The target is the flagellar protein FlhE from Gammaproteobacteria, possibly a single domain of it.

Target sequence: MLTNKSTNYALTIPVLGPVPAGSVITSVNYSWNLSTLPSGLTVSLCHDTTATCVNVTSSKNGSVSNFNGLDANKKFIYVFRVSGSGSIFPVAYGMSDQVIVNYN

Starting nanobody (VHH), numbered sequentially along the chain: QVQLVESGGGSVQAGGSLRLSCAASGSVFSIDAAGWYRQAPGKQRELVAAINDRGSTDYADFVKGRFTISRDNAKNTVYLQMNSLKPEDTAVYYCKAAIRLSRDDPYFYEYWGQGTQVTVSS

Modelled complex:
């Protein structure tokens, strides 16, 4: 739930189901949504830590290859931020957020 | 490590009241946004109420003034006062909060509670 501007909000997407040891990412499909889309919103999708991220702001869903070759057995993180100062009104709360990891 | 623990659920007759509490424990420097969601069997989880760090609130339309969300920052606790309960309010109620773990952490991390059952009999 996003309530303040210039504030980072992290949502962890855990690994679901069995992923064999040594599996590497071949593509990632993502989907994010908010109850409202504030002006100045930035959405990043990160692999394992907030050090390895891709900007996904321009489209609520898509496919990315930026994580290809990375460990498929790691969580993903959505980071939401709204630029500016003050409160976000109305509050932007998370809806269905998903990450589908393809691997071999 | 952060844990959100809901309490105050239970069974009540229609027209009754319950007060839910959600206590955050562990590495909690501050709570930004918090809220209550509910999920009835066979239904999707839905927002009930949200509150920001300044006390501004947002409610789902089905609440119709029957529920009040509040927070006590000194206790790291969020409340849902539920009045005029109806059988359709029967669900598992989940707390969600965005938590800063330490003063220097630039992030708020979102956590879910394990849920508390609310059952309203006619």
């Amino acid at each position: 739930m996003l309530t303040n501007k210039s504030t980072n909000y992290a949502l962890t997407i855990p690994v679901l189901g069995p992923v064999p040891a040594g599996s590497v990412i071949t593509s990632v499909n993502y989907s994010w949504n908010l109850s409202t889309l504030p002006s100045g919103l930035t959405v990043s999708l990160c692999h394992d830590t907030t050090a390895t991220c891709v900007n996904v702001t321009s489209s609520k869903n898509g496919s990315v290859s930026n994580f290809n070759g990375l460990d498929a057995n790691k969580k993903f993180i959505y980071v939401f931020r709204v630029s500016g100062s003050g409160s976000i009104f109305p509050v932007a709360y998370g809806m269905s957020d998903q990450v589908i990891v393809n691997y071999n | 490590q952060v844990q959100l623990v809901e309490s105050g659920g239970g069974s009540v007759q229609a027209g009754g009241s319950l007060r839910l509490s959600c206590a955050a424990s562990g590495s909690v420097f501050s709570i930004d946004a918090a809220g209550w969601y509910r999920q009835a069997p066979g239904k999707q989880r839905e927002l009930v109420a949200a509150i920001n760090d300044r006390g501004s609130t947002d409610y789902a339309d089905f609440v119709k003034g029957r529920f009040t969300i509040s927070r006590d920052n000194a206790k790291n606790t969020v409340y849902l006062q539920m009045n005029s309960l109806k059988p359709e309010d029967t669900a598992v109620y989940y707390c969600k909060a965005a938590i800063r773990l330490s003063r220097d952490d630039p992030y708020f991390y979102e956590y879910w509670g394990q849920g508390t059952q609310v059952t309203v009999s006619s």

All structures and outcomes described here are computed predictions, and none rests on a binding measurement.

The first variant, Y109K, replaces a tyrosine in the binder's CDR3 that rests against target A10. It scores below the starting design, which remains the incumbent. With lysine the complex has no reliably predicted arrangement, so its contacts cannot be read. A flexible, charged chain is probably a poor substitute for a ring beside this small nonpolar residue.

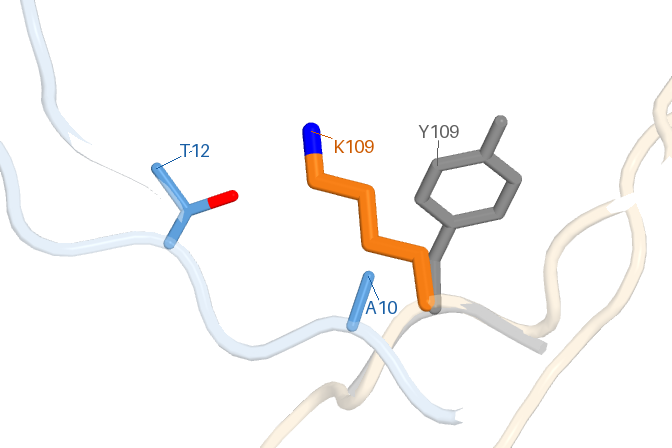
Y109K is shown near target A10 and T12, with the old side chain in gray, the new one in orange and target residues in blue. Each close-up shows one of several predicted models, with close polar atoms joined by dashes; a bond that most other predictions lack is treated as absent in the text.

N52E puts an acid in CDR2, where the asparagine lies against target T3. Computed binding is essentially unchanged, and the change is not kept. Glutamate still touches T3, while binder A50 gains contact with target M1 and binder A33 loses T3. The added charge appears to find no useful partner.

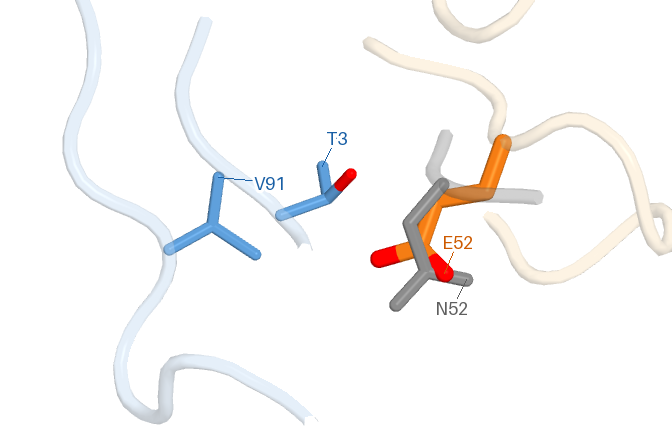
N52E is shown with target T3 and V91.

D58R reverses the charge of a CDR2 residue that only grazes target V91. The change is predicted to weaken binding and is dropped. The binder can no longer be placed with confidence, and so slight an original contact does little to explain why.

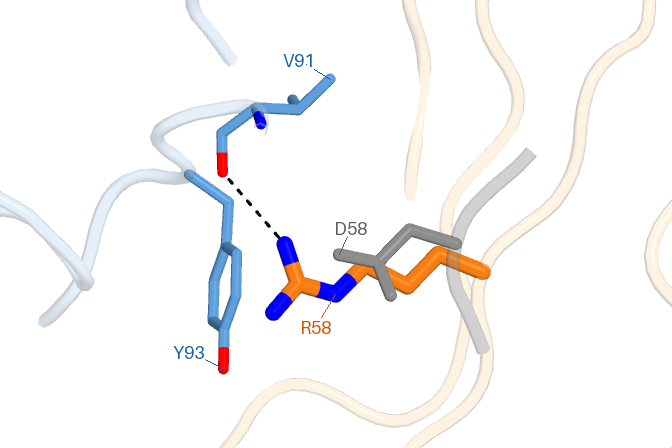
D58R is shown with target V91 and Y93.

In CDR1, G35Q adds a side chain to a glycine that makes marginal contact with target M1. Computed binding goes down, and glycine stays. No dependable binding geometry emerges. There may be too little room for glutamine, either against the target or within the nanobody itself.

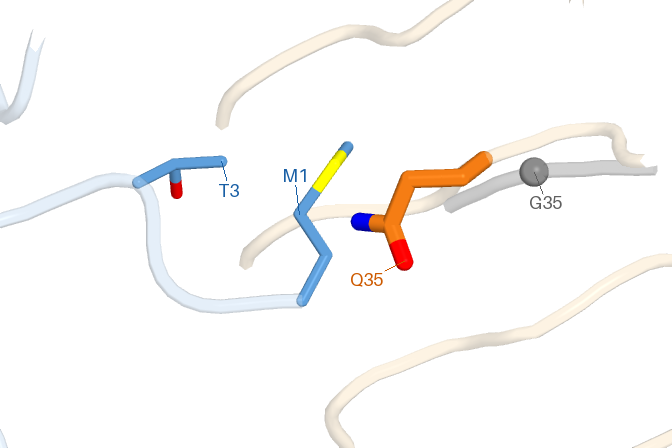
G35Q is shown with target M1 and T3.

Y107R exchanges a CDR3 tyrosine that lies against target N8, T50 and V79. This variant scores below the incumbent, and the placement of the binder becomes uncertain. The patch is uncharged and partly nonpolar, so it plausibly suits a tyrosine ring better than a long, positive side chain.

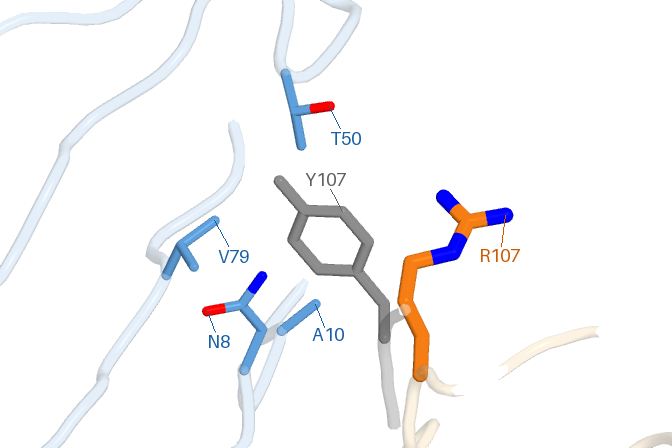
Y107R is shown with target N8, A10, T50 and V79.

S56R/F108Y alters two loops at once. Binder S56, in CDR2, has no persistent contact with the target. Binder F108, in CDR3, touches target T7 and Y9 and forms backbone-to-backbone hydrogen bonds with N8 and A10, in the manner of paired β-strands. Together the changes are predicted to strengthen binding, and the variant becomes the incumbent. R56 reaches target F89, while Y108 keeps T7 and the backbone bonds but loses the contact with Y9. Arginine can lie favorably against an aromatic ring, and the tyrosine hydroxyl may suit the polar surroundings of T7, but neither change is tested alone and the credit cannot be divided.

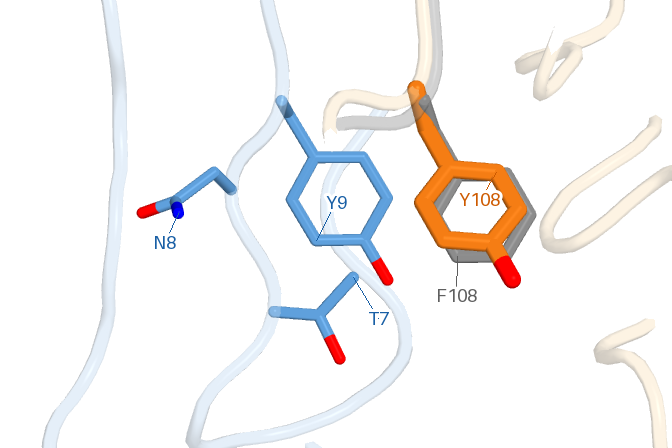
The F108Y change of S56R/F108Y is shown with target T7, N8 and Y9.

Y108W enlarges the ring that now sits against target T7, on the residue whose backbone pairs with N8 and A10. Computed binding falls sharply, so tyrosine is retained. The prediction no longer settles on a trustworthy complex. The indole may be too bulky to fit while the two backbones stay close enough to pair.

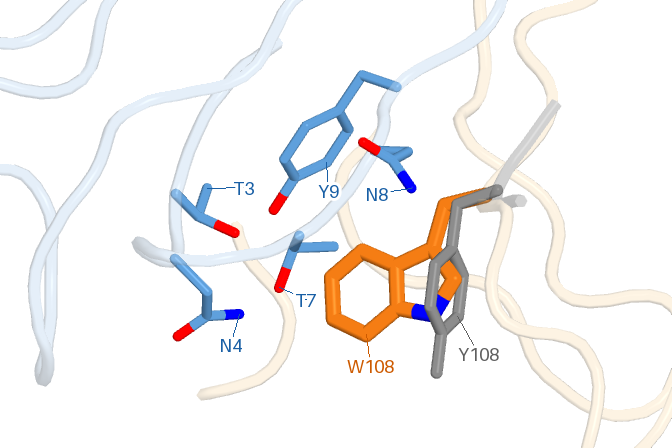
Y108W is shown with target T3, N4, T7, N8 and Y9.

Y108L gives the same position, again starting from the tyrosine against target T7, a branched aliphatic side chain. It scores below the incumbent. Leucine preserves the backbone bonds and touches both T7 and Y9, but elsewhere binder D32 loses its close packing with target Y9, and binder A33 and K96 lose target M1. The shape of residue 108 seems to affect how neighboring parts of the binder sit.

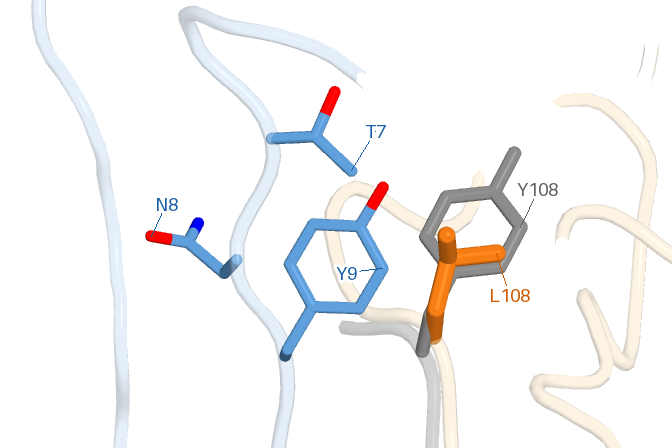
Y108L is shown with target T7, N8 and Y9.

Y107F removes only the hydroxyl from the CDR3 ring that meets target N8, T50 and V79. The change is predicted to weaken binding, and Y107 stays. Phenylalanine touches the same residues, so the contacts do not explain the loss. Taken with Y107R, the result suggests that the site prefers a ring with a polar, uncharged tip.

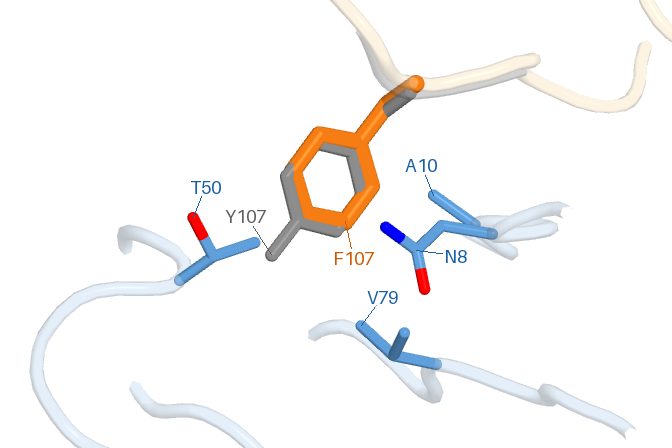
Y107F is shown with target N8, A10, T50 and V79.

A34I/D58R combines a larger residue in CDR1, where A34 only brushes target M1, with the charge reversal in CDR2. In the present incumbent, D58 lies against target V91 and hydrogen-bonds to its backbone. The pair scores far below the incumbent and is discarded, with no credible placement of the binder. Arginine cannot accept a hydrogen bond as aspartate does, and it was already unfavorable alone in the starting design. Isoleucine may add crowding, but its share is unknown.

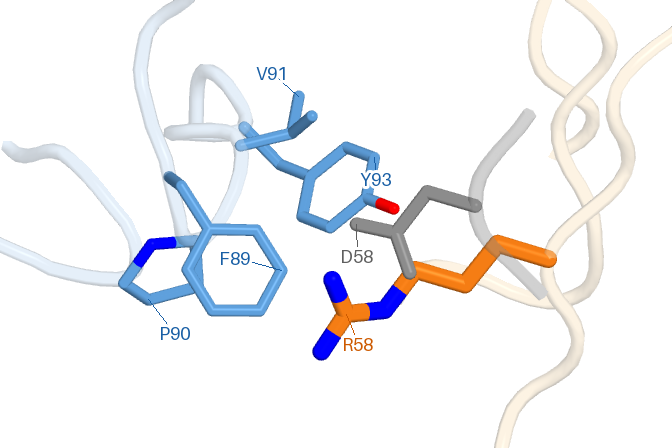
The D58R change of A34I/D58R is shown with target F89, P90, V91 and Y93.

A98F places a ring in CDR3 where an alanine touches target Y9. Computed binding goes up, and the change is carried forward. F98 contacts target M1, Y9 and L11, probably filling a hydrophobic space that a methyl group leaves mostly empty. The surroundings also adjust: binder D58 gains a hydrogen bond to target Y93, and binder E110 comes against L11 while losing its bond to the M1 backbone. Binder A33 and Y37 lose their contacts with target T3 and Y93, respectively.

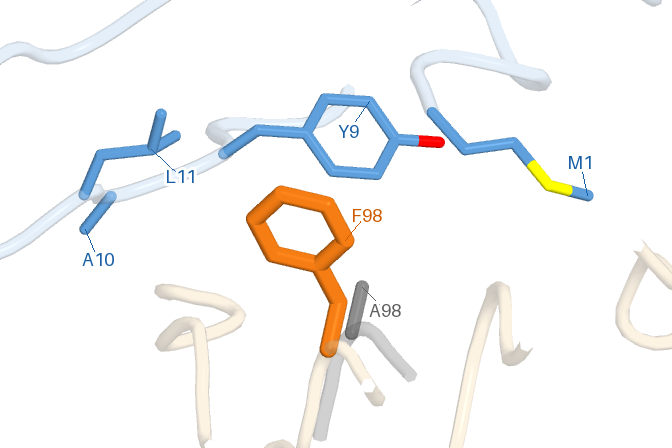
A98F is shown with target M1, Y9, A10 and L11.

Y108H substitutes a smaller, more polar ring for the tyrosine that touches target T7 and pairs with the N8 and A10 backbone. The variant scores below the incumbent and is set aside. Histidine retains all of these contacts, which therefore do not account for the difference. A six-membered ring may simply fill the space better than the smaller or larger alternatives.

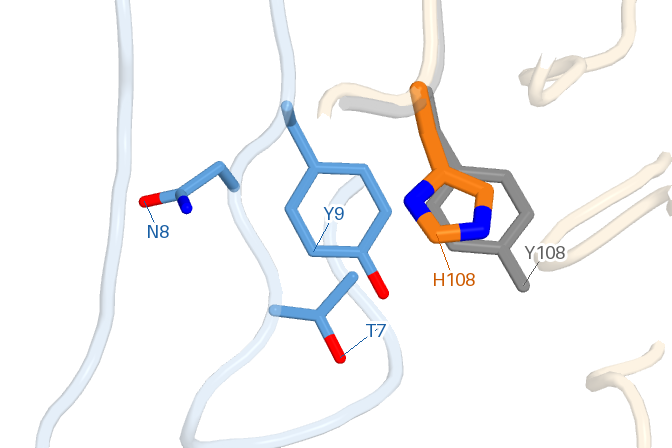
Y108H is shown with target T7, N8 and Y9.

Y109W widens the CDR3 ring that rests on target A10. It is predicted to strengthen binding and gives a new incumbent. Tryptophan keeps A10 and extends to target I77, so the gain plausibly comes from covering more nonpolar surface. In addition, the backbone of binder P106 hydrogen-bonds to target N8, binder Y107 reaches A10, and binder A33 regains T3, although F98 loses its contact with target L11.

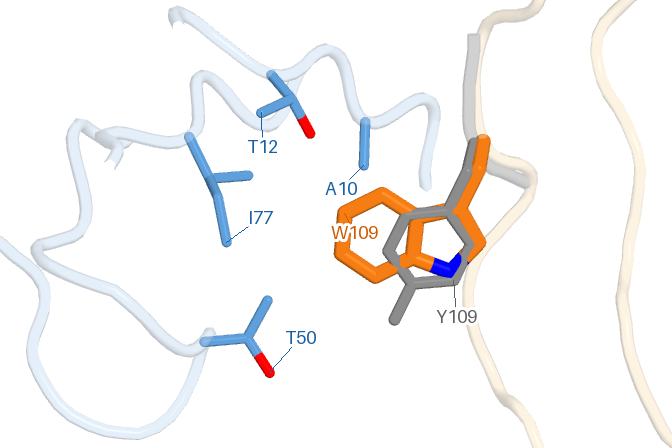
Y109W is shown with target A10, T12, T50 and I77.

W109E replaces the tryptophan spanning target A10 and I77 with an acid. Computed binding drops steeply, and W109 is kept. Glutamate hardly reaches A10 and leaves I77 altogether, a loss that the renewed contact between binder F98 and target L11 does not offset. Since lysine was also unfavorable here, the patch appears to call for a broad hydrophobic face and to reject either charge.

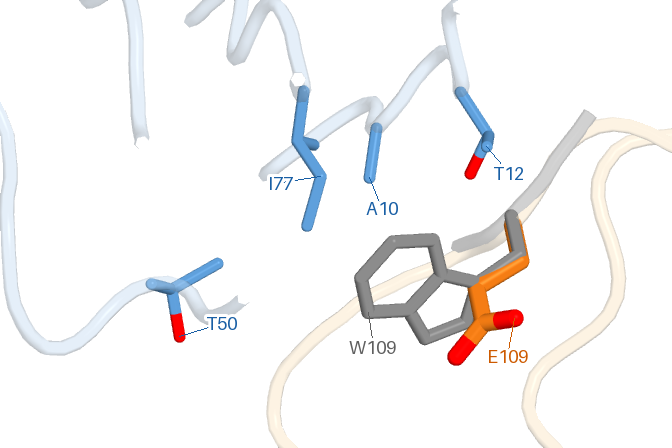
W109E is shown with target A10, T12, T50 and I77.

D53N neutralizes a CDR2 aspartate that hydrogen-bonds to target N4. The variant scores level with the incumbent and is not adopted. Asparagine maintains the bond, while binder A33 slips away from target T3. The interaction with N4 seems to need a polar partner but no charge.

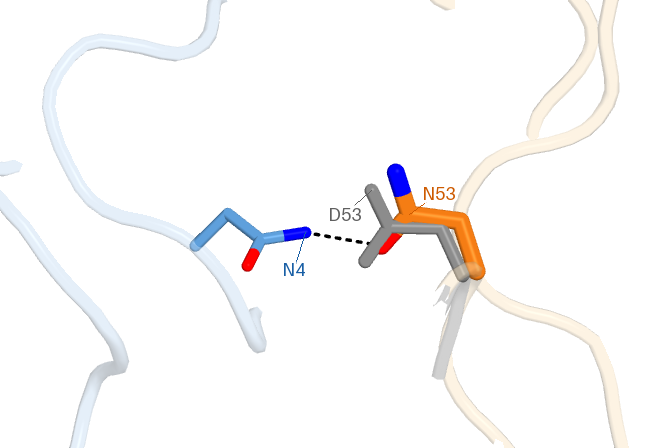
D53N is shown with target N4.

D32T/Y108I introduces β-branched residues into CDR1 and CDR3. Binder D32 hydrogen-bonds to target T3, N4 and Y9 and also lies against Y9, while Y108 touches T7 and pairs with the N8 and A10 backbone. This combination scores far below the incumbent and is dropped. I108 keeps the pairing and touches T7 and Y9, but T32 makes no lasting contact. Binder A33 and N52 also lose target T3, and binder D53 loses its bond to N4. Threonine may be too short to sustain this polar network, but other replacements of Y108 are unfavorable on their own, so both changes may contribute.

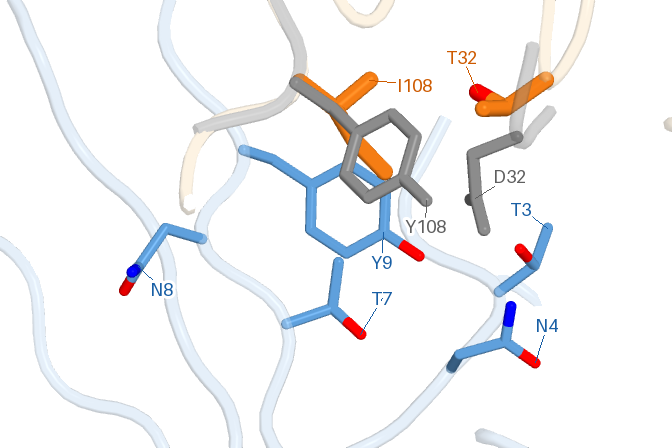
D32T/Y108I is shown with target T3, N4, T7, N8 and Y9.

D32N converts the same aspartate, with its hydrogen bonds to target T3, N4 and Y9, into an amide of similar shape. Computed binding goes up, and this variant takes over as the incumbent. N32 keeps the bonds to T3 and Y9 and still lies against Y9, while binder N52 now bonds to N4. Binder R56 gains contact with target S87, and binder D58 shifts its hydrogen bond from target Y93 to the V91 backbone. Asparagine probably preserves the reach of aspartate while avoiding the cost of burying a charge among neutral partners.

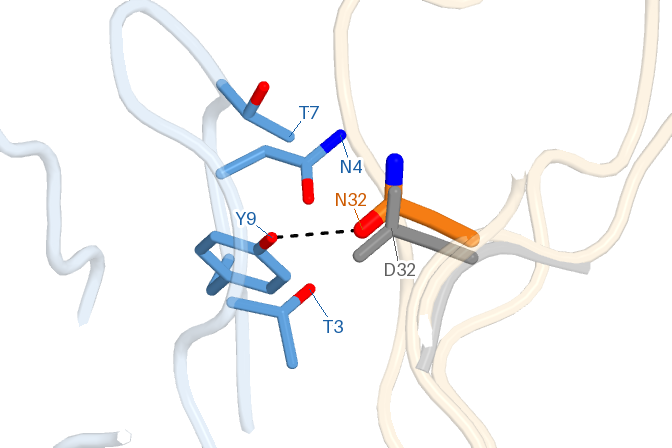
D32N is shown with target T3, N4, T7 and Y9.

S102A removes the hydroxyl from a CDR3 serine that does not regularly touch the target. Computed binding holds steady, and the incumbent is unchanged. Alanine makes no stable contact either, as expected for a position away from the interface.

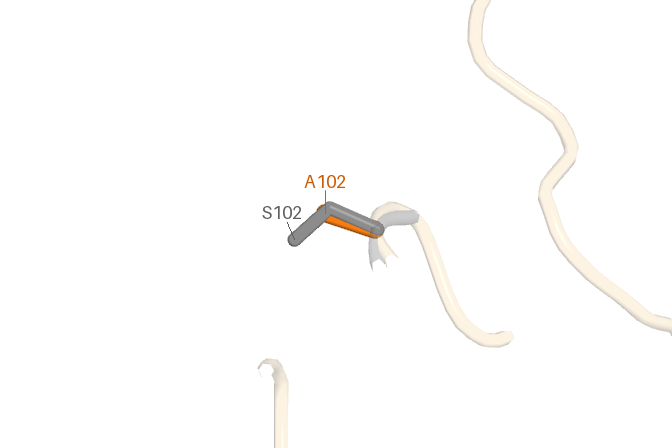
S102A is shown with no target residue close enough to be drawn.

F98T puts a small polar side chain in place of the CDR3 ring lying against target M1 and Y9. It is predicted to weaken binding greatly and is not retained. Threonine touches Y9 but no longer reaches M1. Binder N32 loses its packing against Y9, and binder Y107 loses target A10, though it gains a hydrogen bond to T50. As the comparison with alanine also suggests, this space seems to need a large hydrophobic residue.

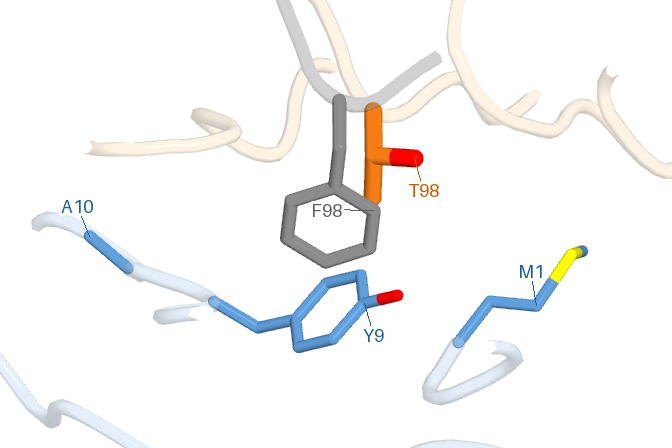
F98T is shown with target M1, Y9 and A10.

The best design overall carries D32N/S56R/A98F/F108Y/Y109W. It scores far above the starting nanobody, and its interface is predicted with confidence.

Final sequence: QVQLVESGGGSVQAGGSLRLSCAASGSVFSINAAGWYRQAPGKQRELVAAINDRGRTDYADFVKGRFTISRDNAKNTVYLQMNSLKPEDTAVYYCKAFIRLSRDDPYYWEYWGQGTQVTVSS

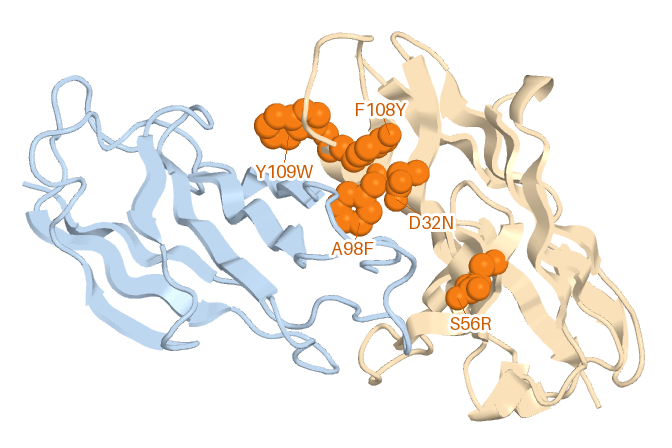
The whole final complex is shown with the target in pale blue, the binder in pale orange and the side chains that differ from the start as orange spheres.

The predictions favor a binder that pairs its CDR3 backbone with target N8 and A10, through residues 108 and 110, and surrounds that pairing with aromatic side chains of particular sizes. Phenylalanine at binder position 98 covers target M1 and Y9, and tryptophan at 109 spans A10 and I77. Tyrosine is preferred at 107, against target N8, A10, T50 and V79. At 108, beside target T7, tyrosine scores above tryptophan, leucine and histidine, although its advantage over phenylalanine is not isolated.

Around target T3, N4 and Y9, the predictions favor compact hydrogen-bonding side chains, with asparagine the best of those tried at binder position 32 and either aspartate or asparagine acceptable at 53. Along the target's S87 to Y93 stretch, the favored design keeps binder D58 against V91 and framework L47 against Y93, with R56, whose separate contribution is unknown, touching S87. The changes to avoid, by the same predictions, are a charge at binder 109, arginine at 107 or 58, loss of the hydroxyl at 107, a small residue at 98, and glutamine in place of G35.